The target is a CENP-V/GFA domain-containing protein from Nocardia.

Target sequence: MNGGCLCGNIRFSASGEPDFPHLCSCAHCQRLSGAPVMSWVSFPEEGFVWTGPGGEPTWFETFPQICRGFCAKCGSSVASKGDETGLIGVTITALDDHAGLVPVKQSFAHNAVPWLAPLG

Starting minibinder: SLKEMVERERKITREAVEELSRIRDPGEFEDALQALLVRKYKIPADDDAAHMRIINRAMKEWRARLRALAQ

Co-folded model of the target and the binder:
């Protein structure tokens, strides 16, 4: 599957199977996106490649050894990774084709804003 | 210290992933993990930062193990 940021500077290709499409309303997801919820899906790091002219996204360490990747040119949040986990997360809407990736859970639903009903 | 916190939370993560390793559903795993952090490790339910750090790492490690077993 292929995807990237709004401006095309950050692009990726993932050849592994997508895993655990979900929503997250934790405090970091809300502040980093400006949206009440973010959408995520993971891929094996094996077979995941950054393919855009900008190479890898800019990484921000939100917690020790857990990073969020964003495009420094357009601001798009595109990725999340933890050291030694063997998985990389991407935002579902960063994928060019995400029709089959329906979120199955909302993590940190207790942090969700009161004016938008959480999933399920 | 920050280093001590990271080491402690990685130990909790390893123990929790091992203890909950029979769970196959990601939603069920996340809920069980949250309860375990409160009940066994005494991390208050409203300590969102600690829960977010541990749950994010544990979910990734647990899912990697499940994908390896599904080979």
């Amino acid at each position: 599957m292929n995807g990237g940021c709004l401006c095309g500077n950050i692009r990726f290709s993932a050849s592994g199977e997508p895993d655990f499409p979900h929503l997250c309303s934790c405090a970091h997801c809300q502040r980093l996106s400006g949206a009440p919820v973010m959408s995520w899906v993971s891929f094996p790091e094996e077979g995941f490649v950054w393919t855009g002219p900008g190479g890898e996204p800019t990484w921000f360490e939100t917690f020790p050894q857990i990073c969020r990747g964003f495009c420094a040119k357009c601001g798009s949040s595109v990725a999340s990774k933890g050291d030694e986990t063997g998985l990389i997360g991407v935002t579902i809407t960063a994928l060019d084709d995400h029709a089959g990736l329906v979120p199955v859970k909302q993590s940190f639903a207790h942090n969700a804003v009161p004016w938008l009903a959480p999933l399920g | 210290s920050l280093k001590e916190m990271v080491e402690r939370e990685r130990k909790i993560t390893r123990e929790a992933v091992e203890e909950l390793s029979r769970i196959r559903d990601p939603g069920e795993f996340e809920d069980a993990l949250q309860a375990l952090l409160v009940r066994k490790y005494k991390i208050p339910a409203d300590d969102d930062a600690a829960h977010m750090r541990i749950i994010n790492r544990a979910m990734k490690e647990w899912r990697a193990r499940l994908r390896a077993l599904a080979q």

All structures and changes in binding here come from computation, not measurement.

What happens with tryptophan in place of the binder's Gly27, which grazes target Lys105, and asparagine in place of Arg67, which rests on target Pro44?

Prediction: The pair is damaging, so the starting design remains the running best. No reliable pose emerges to show which swap is responsible.

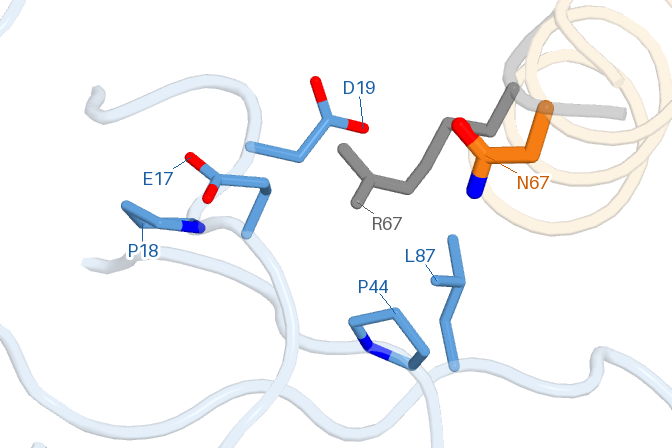
Asparagine in place of Arg67, overlaid on the earlier pose near target Pro44, with the old side chain gray, the new orange and target residues blue. These views use one predicted model apiece and draw its polar contacts as dashes; the discussion ignores those that don't recur across predictions.

Binder Arg10 hydrogen-bonds to target Gln65 and pairs with Glu84, while binder Met59 lies against target Phe20. How do lysine in place of Arg10 and glutamine in place of Met59 fare?

Prediction: They are tolerated but not kept. Lysine only brushes Gln65 and glutamine still meets Phe20, suggesting that Arg10's bonds are dispensable here.

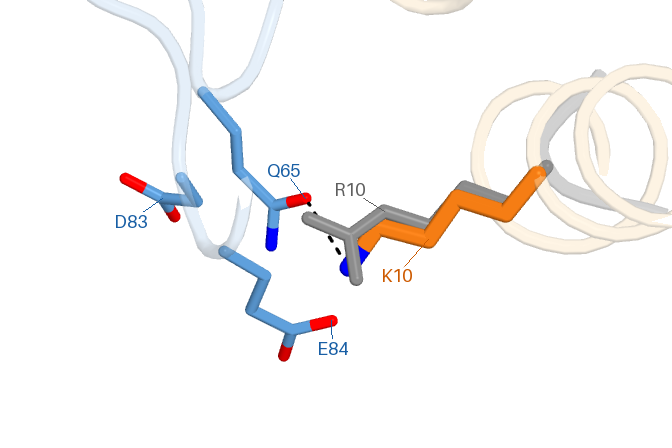
Lysine in place of Arg10, near target Gln65 and Glu84.

What about glutamine in place of Arg63, which touches target Phe20 and salt-bridges Asp19, with threonine in place of Ala64, which touches target Leu87?

Prediction: Affinity is about unchanged, and the running best stays. Threonine hydrogen-bonds to the target's Thr85 backbone. Glutamine loses the salt bridge, but binder Arg67 takes it up, perhaps compensating.

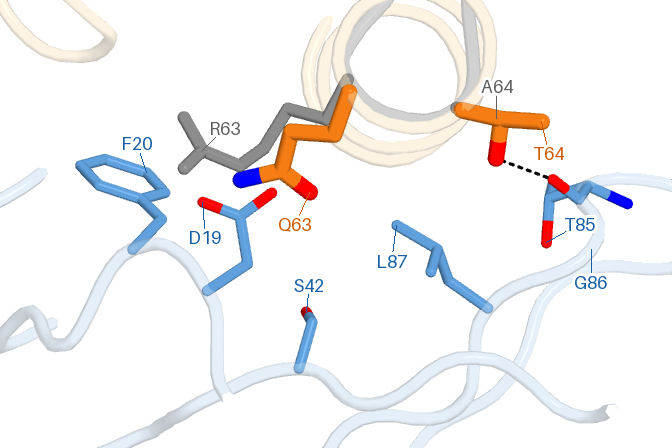
Glutamine in place of Arg63 and threonine in place of Ala64, near target Asp19 and Thr85.

Binder Gln34 skims target His110, and binder Arg57 hydrogen-bonds to the target's Asp83 backbone. What follows from methionine in place of Gln34 and glutamate in place of Arg57?

Prediction: Affinity decreases, with no dependable pose. Target Asp83 and Glu84 may repel glutamate, though this trial cannot separate the swaps.

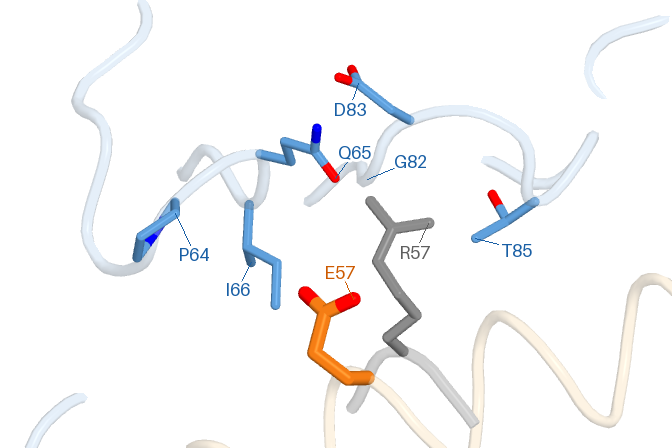
Glutamate in place of Arg57, near target Asp83.

Binder Asp48 hydrogen-bonds to target His110 and Asn111, and binder Met52 nestles among target Cys26, His28, Phe63 and Phe108. How do tyrosine in place of Asp48 and histidine in place of Met52 fare?

Prediction: This is a poorer predicted binder, with no settled pose. The rings may disrupt the hydrogen bonds, the snug fit of flexible methionine, or both.

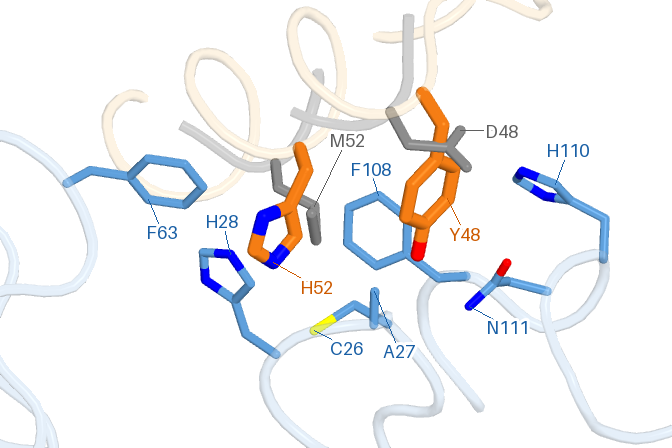
Tyrosine in place of Asp48 and histidine in place of Met52, near target His110 and Phe63.

What of methionine in place of Arg57, the partner of the target's Asp83 backbone, with leucine in place of Ala64, beside target Leu87?

Prediction: The pair is tolerated but not adopted. Methionine loses the hydrogen bond and only grazes target Ile66, while leucine meets target Thr85, possibly offsetting that loss.

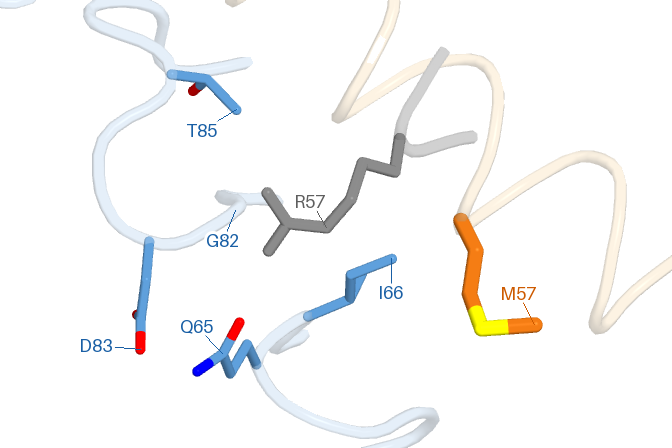
Methionine in place of Arg57, near target Ile66 and Asp83.

In the binder's third helix, Asn56 brushes target Ile66 and Met59 leans on target Phe20. What do aspartate in place of Asn56 and arginine in place of Met59 do?

Prediction: Affinity increases, and both swaps enter the running best. Each position keeps its partner, and binder Ala49 gains target Phe63. Arginine may suit an aromatic ring next to acidic target Asp19, but neither swap is tested alone.

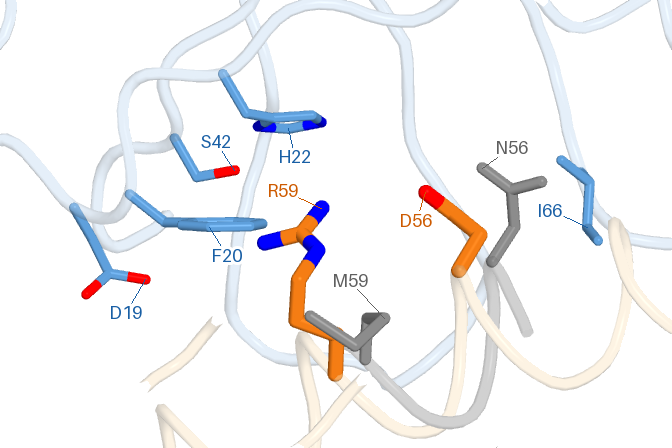
Aspartate in place of Asn56 and arginine in place of Met59, near target Ile66 and Phe20.

In the binder's second helix, Gly27 lightly touches target Phe20 and Lys105. How does aspartate in place of Gly27 fare?

Prediction: It is severely damaging and leaves no trustworthy pose. Despite the nearby lysine, an acid may be costly here, close to the binder's own Glu30 and Asp31.

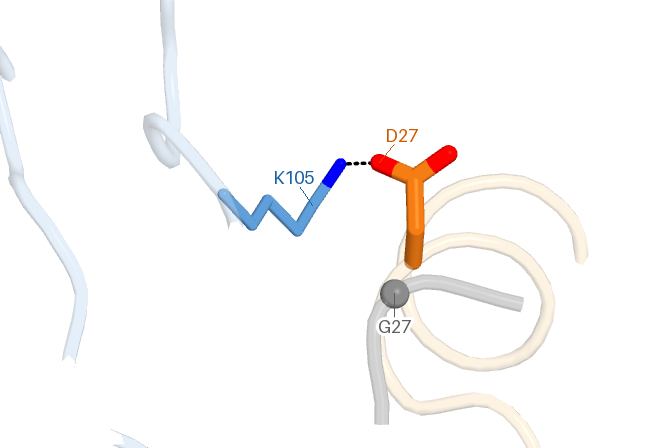
Aspartate in place of Gly27, near target Lys105.

What happens with glycine in place of Asp56, which scarcely reaches target Ile66?

Prediction: The swap is tolerated but not kept. Glycine makes no lasting target contact, suggesting that aspartate contributes little and that Arg59 is the likelier source of the earlier gain.

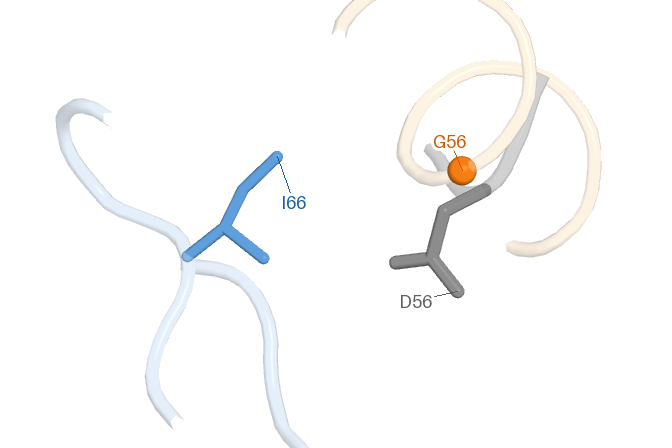
Glycine in place of Asp56, near target Ile66.

Binder Glu30 touches target Lys105 and hydrogen-bonds to Ser107, while binder Lys60 lies along target Thr85 and Leu87. What about aspartate in place of Glu30 and arginine in place of Lys60?

Prediction: Affinity decreases, and the pose is uncertain. Both charges are preserved, so length or shape probably matters at one or both sites.

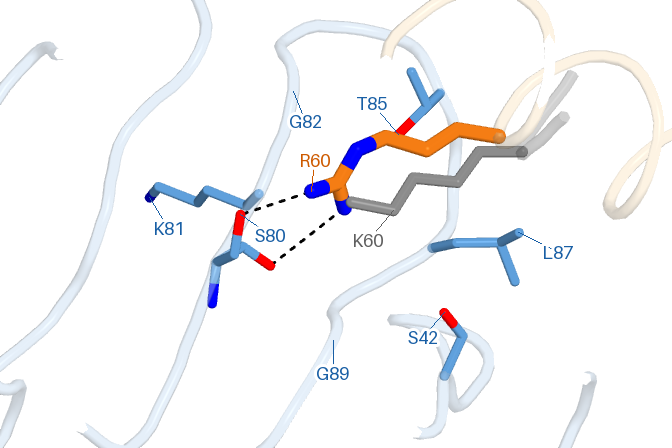
Arginine in place of Lys60, near target Thr85 and Leu87.

What follows from serine in place of Gln34, which grazes target His110, and alanine in place of Arg53, which rests on target Phe63 and Ile66?

Prediction: The pair is advantageous and joins the running best. Serine has no steady target partner, while alanine retains Phe63. Binder Ile55, Arg57 and Glu61 gain contacts with target Phe108, Gln65 and Thr85, respectively, so smaller side chains may let the third helix settle better.

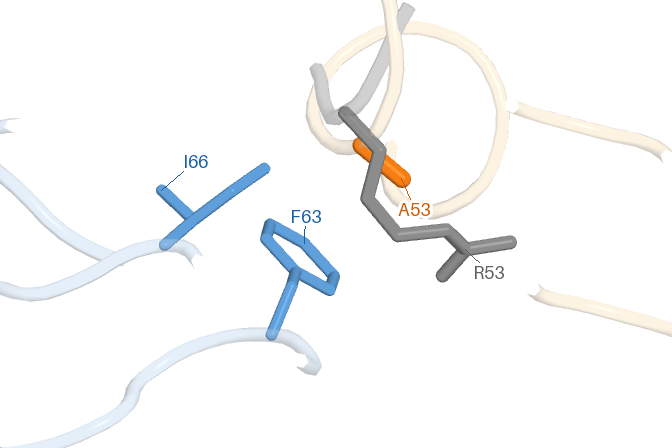
Alanine in place of Arg53, near target Phe63 and Ile66.

Binder Glu61 now sits against target Thr85. What does valine in place of Glu61 do?

Prediction: Affinity increases greatly, giving a new running best. Valine keeps the Thr85 contact, binder Val6 and Arg10 settle against target Gln65, and binder Glu30 reaches target Phe20. Valine plausibly suits threonine's methyl group while removing a negative charge near target Glu84.

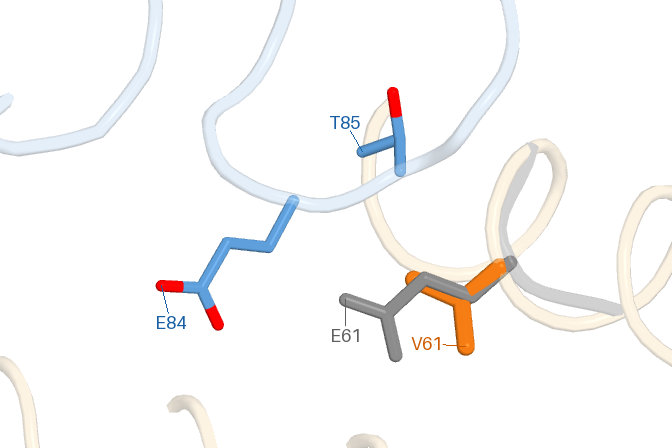
Valine in place of Glu61, near target Glu84 and Thr85.

How does tyrosine in place of Gly27, at the edge of target Phe20 and Lys105, fare with asparagine in place of Arg67, which lies on target Pro44?

Prediction: The pair is tolerated, leaving the running best unchanged. Tyrosine contacts target Phe20, Val104 and Lys105 and hydrogen-bonds to the Pro21 backbone, while asparagine nearly loses Pro44. Gain and loss may cancel.

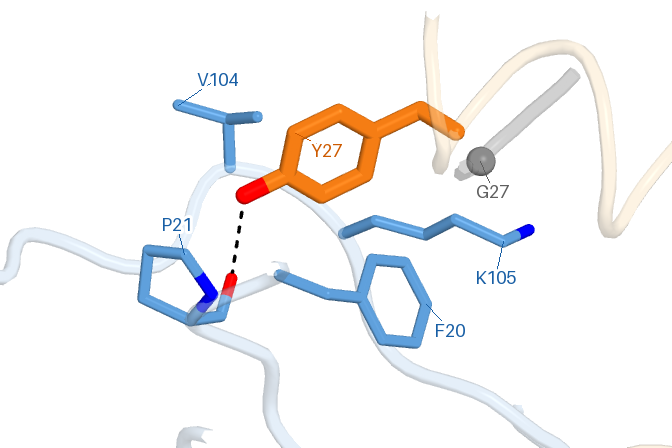
Tyrosine in place of Gly27, near target Phe20, Pro21 and Lys105.

Binder Ile55 now only skims target Phe108, and binder Arg59 rests on target Phe20. What of leucine in place of Ile55 and glutamine in place of Arg59?

Prediction: This is a far poorer predicted binder. Leucine meets Phe108 and glutamine keeps Phe20, but the packing gained with Val61 disappears. Since glutamine was tolerated as a replacement for methionine, the cost may lie in losing arginine's benefit or in leucine shifting the fit.

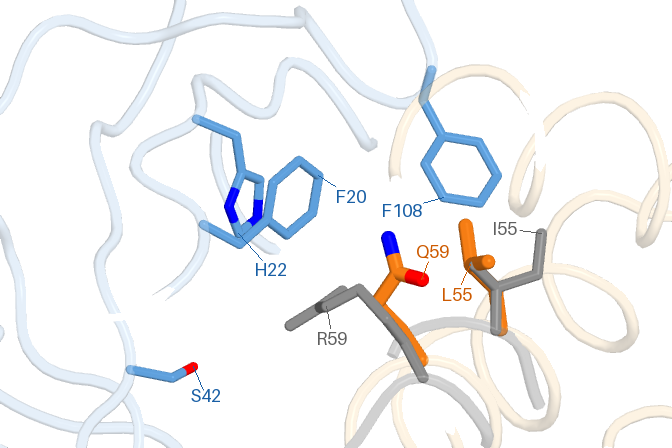
Leucine in place of Ile55 and glutamine in place of Arg59, near target Phe108 and Phe20.

From those same contacts with target Phe108 and Phe20, what happens with leucine in place of Ile55 and glutamate in place of Arg59?

Prediction: Affinity decreases sharply. Both rings are contacted and glutamate salt-bridges target Lys105, yet the same packing is lost. Both trials add leucine and remove arginine, so either change could be responsible.

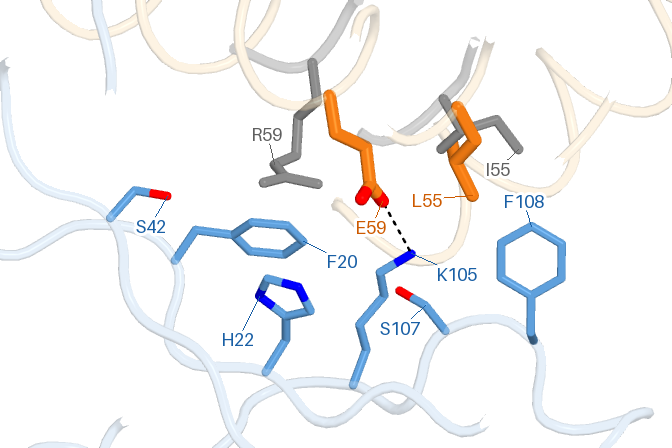
Leucine in place of Ile55 and glutamate in place of Arg59, near target Phe108, Phe20 and Lys105.

Binder Gly27 still just reaches target Phe20 and Lys105. What does tryptophan in place of Gly27 do alone?

Prediction: It is damaging. Tryptophan spreads over target Phe20, His22, Lys105, Gln106 and Ser107, but binder Glu30 loses Phe20 and its salt bridge to Lys105. This ring, larger than tyrosine's, may displace a useful neighbour.

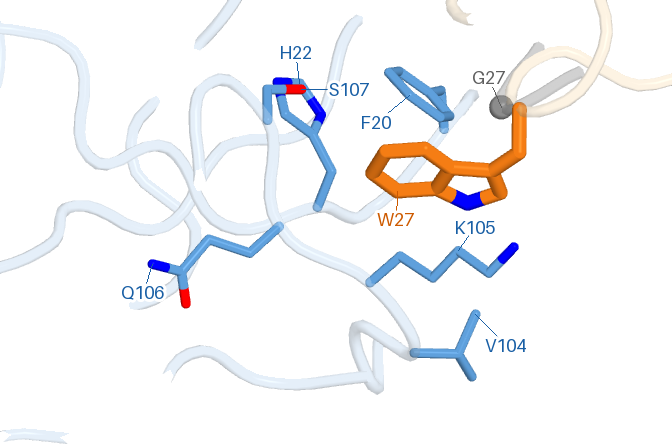
Tryptophan in place of Gly27, near target Phe20, His22 and Lys105.

The overall best, a far better predicted binder than the start, carries Ser34, Ala53, Asp56, Arg59 and Val61: SLKEMVERERKITREAVEELSRIRDPGEFEDALSALLVRKYKIPADDDAAHMAIIDRARKVWRARLRALAQ

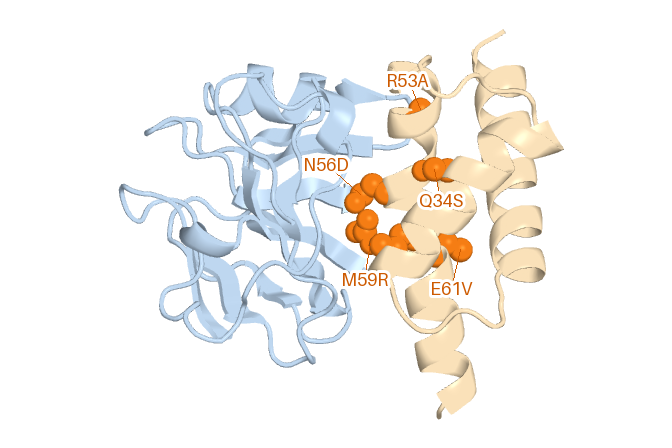
The final complex, with the target pale blue, the binder pale orange and changed side chains as orange spheres.

The predictions favor an interface carried mainly by the binder's third helix. The clearest preference is for nonpolar Val61 against target Thr85. Paired swaps also support positive Arg59 on target Phe20 and small Ala53 on target Phe63. They favor keeping flexible Met52 among the target's rings, Asp48 bonded to target His110 and Asn111, long acidic Glu30 at target Lys105 and Ser107, and slender Lys60 along target Thr85 and Leu87.

Binder positions 10, 56, 63 and 64 appear more forgiving. The predictions disfavor aspartate or tryptophan at binder position 27 and, less certainly, glutamate at 57. They also strongly disfavor leucine at 55 combined with glutamine or glutamate at 59, even though new contacts form.